The target was ribosome-binding factor A from Synergistota: MATYRIDRINKEFLRLISEMLQTRIKRAEAAEAVLTRVSVSRDLSYAKVFYTLIDQDGREKVQAVLDSAAGPLRSMLGKEMHLRTIPELHFCYDDSENKARAMDELLDRVAELDARQKAERDARQ

The starting binder was an antibody Fv: VH: EVQLVESGGGLVQPGGSLRLSCATSGYTFSTYIFHWVRQAPGKGLEWVASIFAFNGVANYNQRFKGRFTISLDKSKRTAYLQMNSLRAEDTAVYYCASDNYDDDAYWGQGTLVTVSS VL: DIQMTQSPSSLSASVGDRVTITCRASQSLYLAGKNELHWYQQKPGKAPKVLISYASRLQSGVPSRFSGSGSGTDFTLTISSLQPEDFATYYCQHDFLLLLTFGQGTKVEIK

The two are predicted to dock like this:
Amino acid sequence: MATYRIDRINKEFLRLISEMLQTRIKRAEAAEAVLTRVSVSRDLSYAKVFYTLIDQDGREKVQAVLDSAAGPLRSMLGKEMHLRTIPELHFCYDDSENKARAMDELLDRVAELDARQKAERDARQ
Amino acid sequence: EVQLVESGGGLVQPGGSLRLSCATSGYTFSTYIFHWVRQAPGKGLEWVASIFAFNGVANYNQRFKGRFTISLDKSKRTAYLQMNSLRAEDTAVYYCASDNYDDDAYWGQGTLVTVSS
Amino acid sequence: DIQMTQSPSSLSASVGDRVTITCRASQSLYLAGKNELHWYQQKPGKAPKVLISYASRLQSGVPSRFSGSGSGTDFTLTISSLQPEDFATYYCQHDFLLLLTFGQGTKVEIK
């Protein structure tokens, strides 16, 4: 029961906060954030809202905008979800996509090296 | 240059419907927010609705929710306001406005809607 | 719901006078380093025109005699030396969380 409730709240928060950032916060930085997941504490005291960016250069500005929007977003969530306790929102940069991209780039470089070595072997014939 | 031209205003009976249009030019449509703002004769400005061009999501002044609908046609670069169940107090000049995150706000000339028997 | 109270509702002034108009919001309009408060001028029969955005940023083409100040809940539009073309109605407007509200307006008239 508690696990299903928290999972449902995580899903609803992800949906609602994503929509609100794009339509209620008049800042380009808020629209640039792509939310990846939400993790609400069991007692509903806080929620970690994970986000990523396509362009890393603006990370500090995006973080600042999200931090300053956390209060207004929390208030809007309270009205939408009718929860008696509305978690504090903590925005956390999710660097998992960057790590996956870095691995893909490494694998591409390995593939290029393998192709070069194969070409050199074939040329000995 | 950005230009906004409203049309579709006119005389309509109470309970009737009317669709206003706002033809737009001179900008990248997808980066703008469009607003309808009205002004009754001798009165102040009142926000009606807004819509985001990039995703079509709308925000409404609660007074008009359920009666008025804002929409977009990206291919025609036109915003619309569908007004239903019109009342005498809806008589006003209706302005279309647009803005973006760079804070340049552009306004049309307005179109008059008169609701009278 | 953010209520906007604009003061005064009207005023009479002479060319050359310093004019001050105030706007108070029922809650803070500060978001992400900016105040979501803007000032408009409207002349009879014309569409409104933005003078000041984000409390203090003068719009392109607007004379420097116009200035805006304030933060949070209390904001002021100042005209340092009133000109004949400045007789108009002035509105403050917020778009906090992209819900818009205009103040009731301040009519500036010739004394």

We'll mark antibody residues HC for the heavy chain and LC for the light chain, numbered sequentially along each. Residues without a prefix belong to the target. However plausible they look, all the structures and binding effects here were computed, not measured.

The site centered on a loop, Ile25, Lys26 and Arg27, and the helices around it. At the start, HC Asp99 and LC Asp95 formed salt bridges with Lys26, and LC Glu36 with Arg27. The HC CDR-H2 loop lay against Gln22 and Thr23, while LC leucines covered Ile25, Ala69, Pro72 and Met76. Each trial was made from the best design so far, which we'll call the template.

## Trial 1: CDR-H2 and CDR-L3

We begin with HC F54M, LC L97R and LC L98T, which together scored far below the template. No reliable pose emerged. HC Phe54 had rested on Gln22, LC Leu98 on Arg24 and Lys26, and LC Leu97 on Pro72 and Met76. An arginine facing that nonpolar pair, close to Arg24, was a plausible culprit, though any of the three could have contributed.

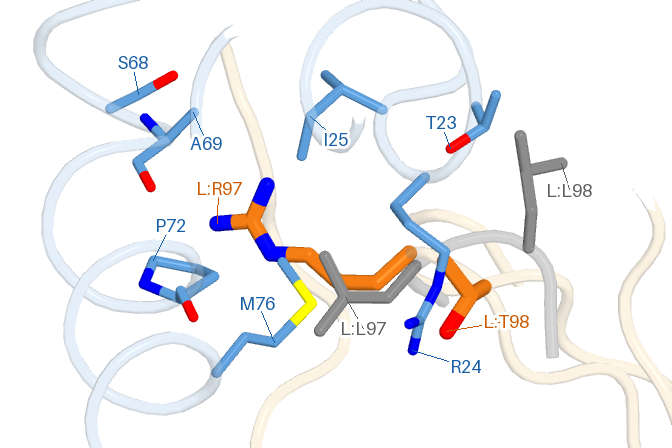
LC L97R and L98T are laid onto the earlier pose near Arg24, Pro72 and Met76, with old side chains gray, new ones orange and target residues blue. Dashes in these pictures mark polar contacts in a single prediction; a bond that most other predictions lack is treated as absent in the text.

## Trial 2: HC position 57

HC V57D alone was predicted to be severely damaging. The valine had packed against Thr23, and with aspartate the complex could not be placed with confidence. Glu19 lay nearby, so the new carboxylate may have met repulsion while also giving up nonpolar contact.

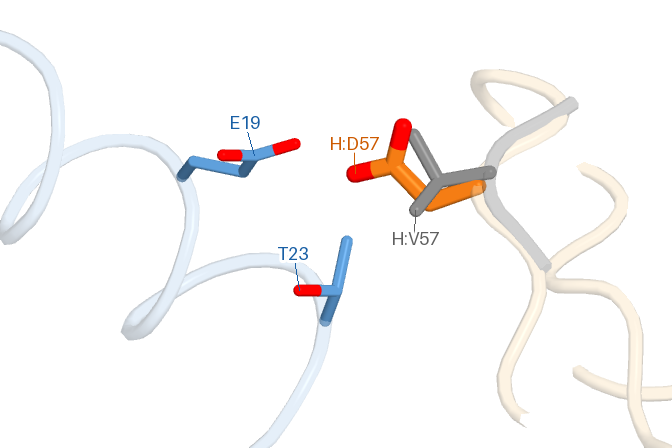
HC V57D is laid onto the earlier pose beside Glu19 and Thr23.

## Trial 3: HC positions 54, 57 and 99

The combination of HC F54R, V57K and D99S was predicted to boost binding, and it became the template. HC Lys57 kept the packing on Thr23 and put a positive charge near Glu19, which may have helped. Otherwise the contacts explained little: HC Arg54 left Gln22 and just grazed Ala31, HC Ser99 gave up the salt bridge to Lys26, and LC Ala32 lost touch with Val65.

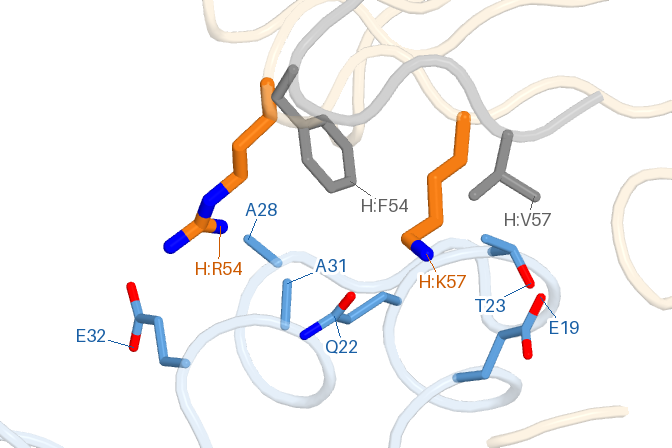
HC V57K and F54R are shown with Glu19, Gln22, Thr23 and Ala31.

## Trial 4: HC positions 54, 100 and 101

Next came HC R54K, N100G and Y101P, a set that was inferior by the score. None of the new residues held a lasting contact. The most visible loss was HC Tyr101, which had lain across Lys26, Arg27 and Ala28, and glycine and proline may also have reshaped CDR-H3. New LC contacts with Val65 and Ser68 apparently did not compensate.

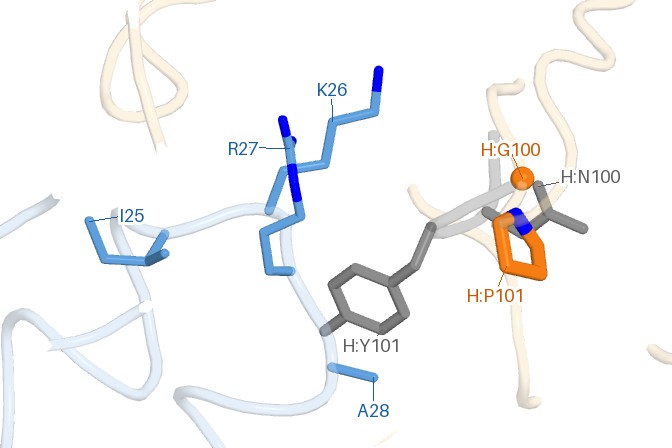
HC Y101P and N100G appear beside the target stretch from Ile25 to Ala28.

## Trial 5: HC positions 52, 54 and 101

With HC F52Y, R54K and Y101N, predicted binding diminished sharply. There was no dependable pose to inspect. The substitutions added a hydroxyl to the ring that sat on Thr23, removed the guanidinium near Ala31 and shortened the side chain over the target loop. We couldn't separate these effects.

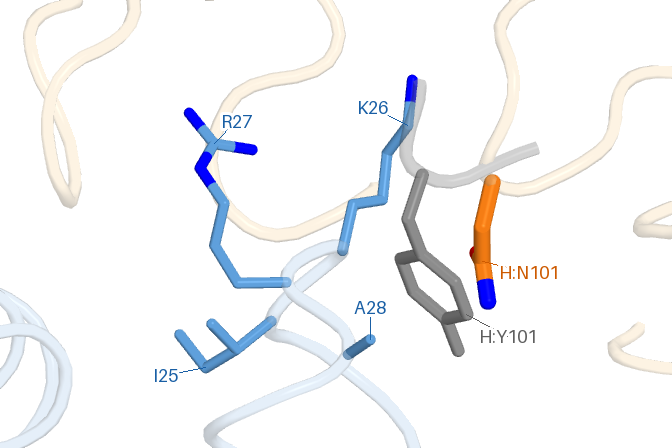
HC Y101N is shown with Lys26, Arg27 and Ala28.

## Trial 6: CDR-H3 and CDR-L1

HC S99G and N100S, joined by LC L31W, scored below the template. LC Leu31 had packed on Ile25, Ala69 and Pro72. Tryptophan kept that packing and hydrogen-bonded to the Ser68 backbone, but the backbone bond to Arg27 disappeared. LC Ala32 and LC Lys34 also came away from Arg27, and both HC positions lost their faint contact with Lys26. Perhaps the bulky indole displaced its neighbors, although it was never tested alone.

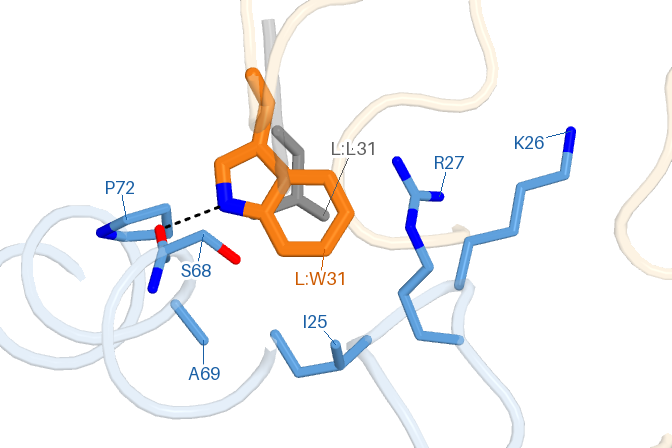
LC L31W sits among Ile25, Arg27, Ser68, Ala69 and Pro72.

## Trial 7: LC position 36

The single substitution LC E36K was predicted to be highly damaging. It replaced the salt-bridge partner of Arg27 with a positive charge, and no credible pose remained. The simplest reading was that the basic Lys26 and Arg27 repelled the lysine.

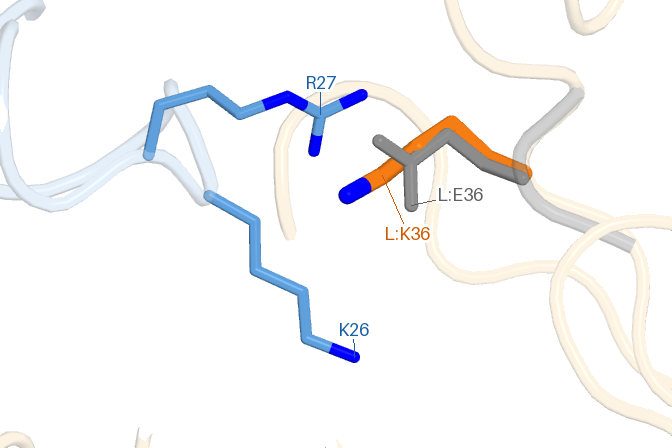
LC E36K is laid onto the earlier pose next to Lys26 and Arg27.

## Trial 8: CDR-H3 and CDR-L1

Pairing HC Y101Q with LC L31F was predicted to be advantageous, and both were carried forward. The glutamine traded tyrosine's broad packing for a hydrogen bond to the Ala28 backbone, while the phenylalanine covered Ile25 and Ala69. Around them, LC Ala32 took over the backbone bond to Arg27, HC Asn55 bonded to the Gln22 backbone, and LC Glu36 switched from Arg27 to Lys26. LC Lys34 also left Arg27, possibly easing repulsion. The credit belonged to the pair.

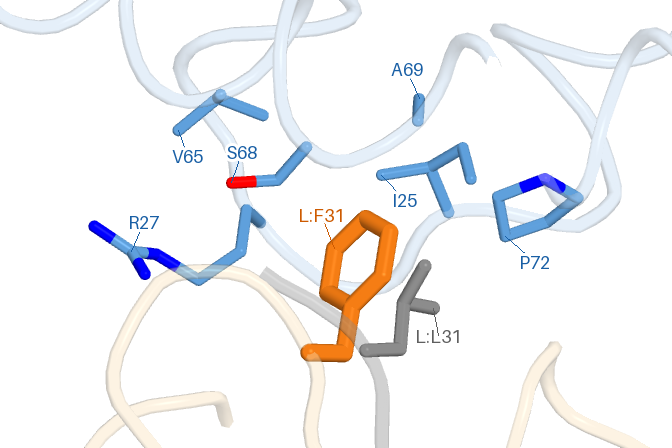
LC L31F is shown with Ile25, Arg27 and Ala69.

## Trial 9: CDR-H2, CDR-L1 and CDR-L3

HC N59S with LC F31I and L97D was far inferior by the score. The modelled pose became uncertain. Serine may have been too short to keep the bond from HC Asn59 to the Thr23 backbone, and isoleucine may have fitted Ile25 and Ala69 less well than the ring. Aspartate, meanwhile, would have faced the nonpolar Pro72 and Met76.

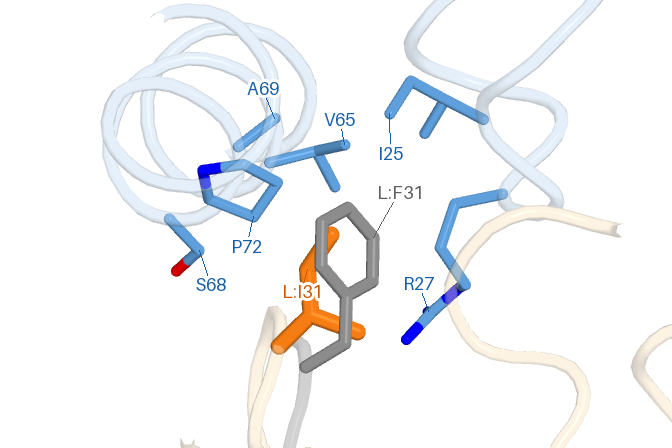
LC F31I appears near Ile25, Ala69 and Pro72.

## Trial 10: LC position 98

On its own, LC L98N scored above the template and replaced it. The leucine had touched Arg24 and Lys26, whereas the asparagine touched only Arg24. Lys26 now packed against HC Phe52, and its backbone accepted a hydrogen bond from HC Arg54. A polar residue here may have let the target loop settle toward the HC.

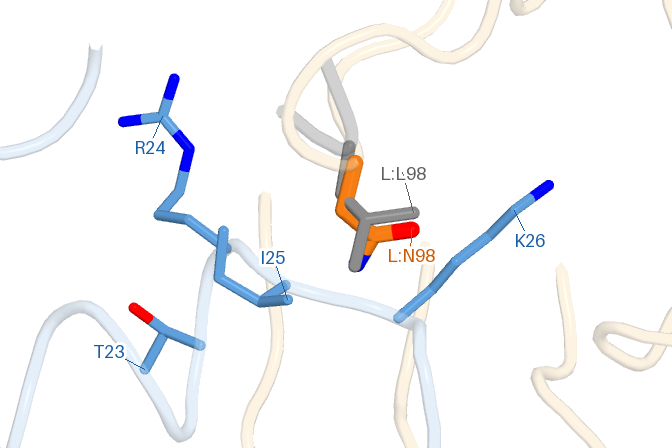
LC L98N is shown beside Arg24 and Lys26.

## Trial 11: LC positions 30 and 97

LC Y30S and L97W were predicted to be tolerated, scoring about level with the template, which stayed unchanged. LC position 30 made no stable contact either way. Tryptophan kept Pro72 and Met76 and spread onto Ile25, Ala69 and Leu73. However, its backbone bond to Arg24 was lost, as were the hydrogen bonds from LC Ala32 to Arg27 and LC Tyr54 to Lys26. Gains and losses seemed to cancel.

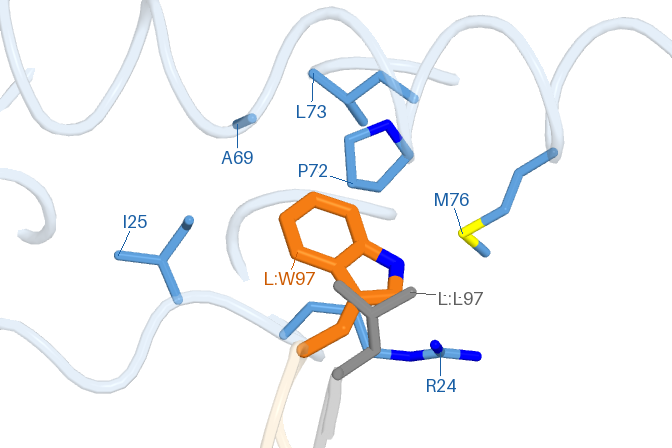
LC L97W lies among Ile25, Ala69, Pro72, Leu73 and Met76.

## Trial 12: CDR-H2, CDR-H3 and CDR-L3

Together, HC F52R, HC Q101R and LC L97I were predicted to diminish binding greatly. No trustworthy pose was found. HC Phe52 had packed on Thr23 and Lys26, and HC Gln101 had bonded to Ala28, so both arginines would have approached an already positive loop. Isoleucine's branching may also have disturbed the fit on Pro72 and Met76.

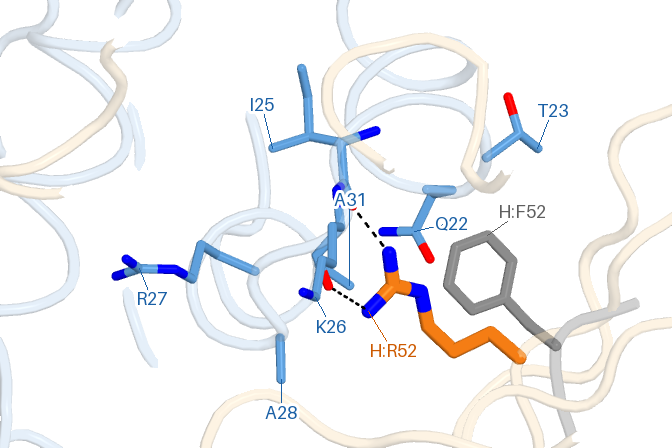
HC F52R is shown with Thr23, Lys26 and Arg27.

## Trial 13: CDR-H2 and CDR-L3

The variant carrying HC N55Q, LC L97E and LC L99Q scored far below the template. It adopted a different pose, with HC Gln55 brushing Tyr4, LC Glu97 brushing Arg5 and LC Gln99 making no lasting contact. The old residues had held Gln22, Arg24, Pro72 and Met76, so making both leucines polar may have removed an anchor.

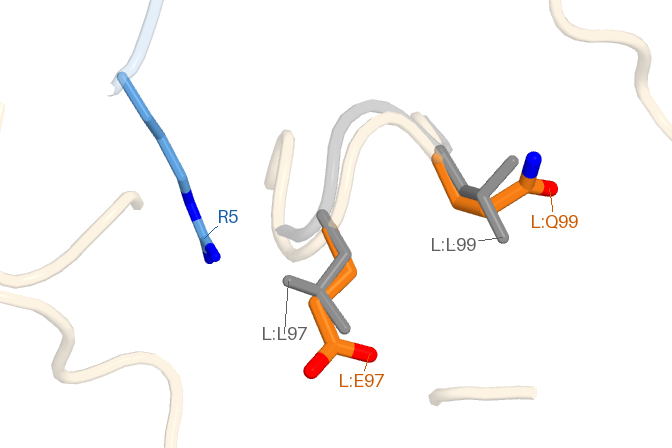
LC L97E and L99Q are shown with Arg5, the old binder laid onto the new pose.

## Trial 14: HC position 54

HC R54F, restoring the original residue, was predicted to be strongly damaging. The arginine had hydrogen-bonded to the backbone of Ile25 and Lys26. Phenylalanine packed on Ala28 and Ala31 but could not donate those bonds, and the link from HC Gln101 to Ala28 also went. Although the starting design had accommodated the ring, this template apparently depended on the arginine.

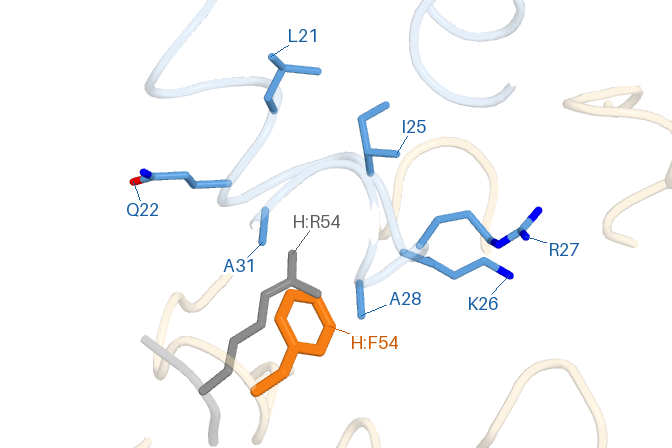
HC R54F is shown with Ile25, Lys26, Ala28 and Ala31.

## What the target favored

The best design overall came from trial 10 and combined HC F54R, V57K, D99S and Y101Q with LC L31F and L98N. It scored far above the start, with a confidently predicted interface.

Its sequence was: VH: EVQLVESGGGLVQPGGSLRLSCATSGYTFSTYIFHWVRQAPGKGLEWVASIFARNGKANYNQRFKGRFTISLDKSKRTAYLQMNSLRAEDTAVYYCASSNQDDDAYWGQGTLVTVSS VL: DIQMTQSPSSLSASVGDRVTITCRASQSLYFAGKNELHWYQQKPGKAPKVLISYASRLQSGVPSRFSGSGSGTDFTLTISSLQPEDFATYYCQHDFLNLLTFGQGTKVEIK

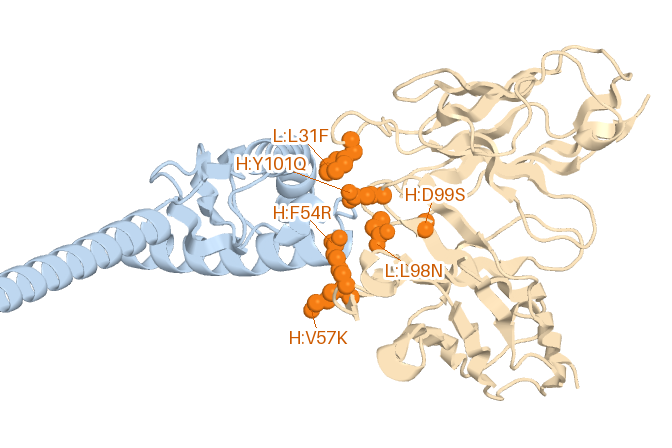
The whole final complex has the target in pale blue, the binder in pale orange and the substituted side chains as orange spheres.

So what did this target want? The predictions favored surrounding Lys26 with the acidic LC Glu36 and LC Asp95 and the aromatic HC Phe52 and LC Tyr54. They favored hydrogen-bond donors for the target's exposed backbone: HC Arg54, HC Asn55, HC Asn59 and HC Gln101. HC Lys57, which formed a salt bridge with Glu19 in the final model, suited that acidic edge.

On the nonpolar patch of Ile25, Ala69, Pro72 and Met76, they favored LC Phe31 and LC Leu97, with tryptophan at LC 97 bringing no net gain. Beside Arg24, they preferred a small, polar asparagine at LC 98 and retained LC Leu99.

The clearest things to avoid were an acid at HC 57, a positive charge at LC 36 and, in the final setting, phenylalanine in place of HC Arg54. Charged residues at LC 97 also accompanied large predicted losses, though always alongside other substitutions.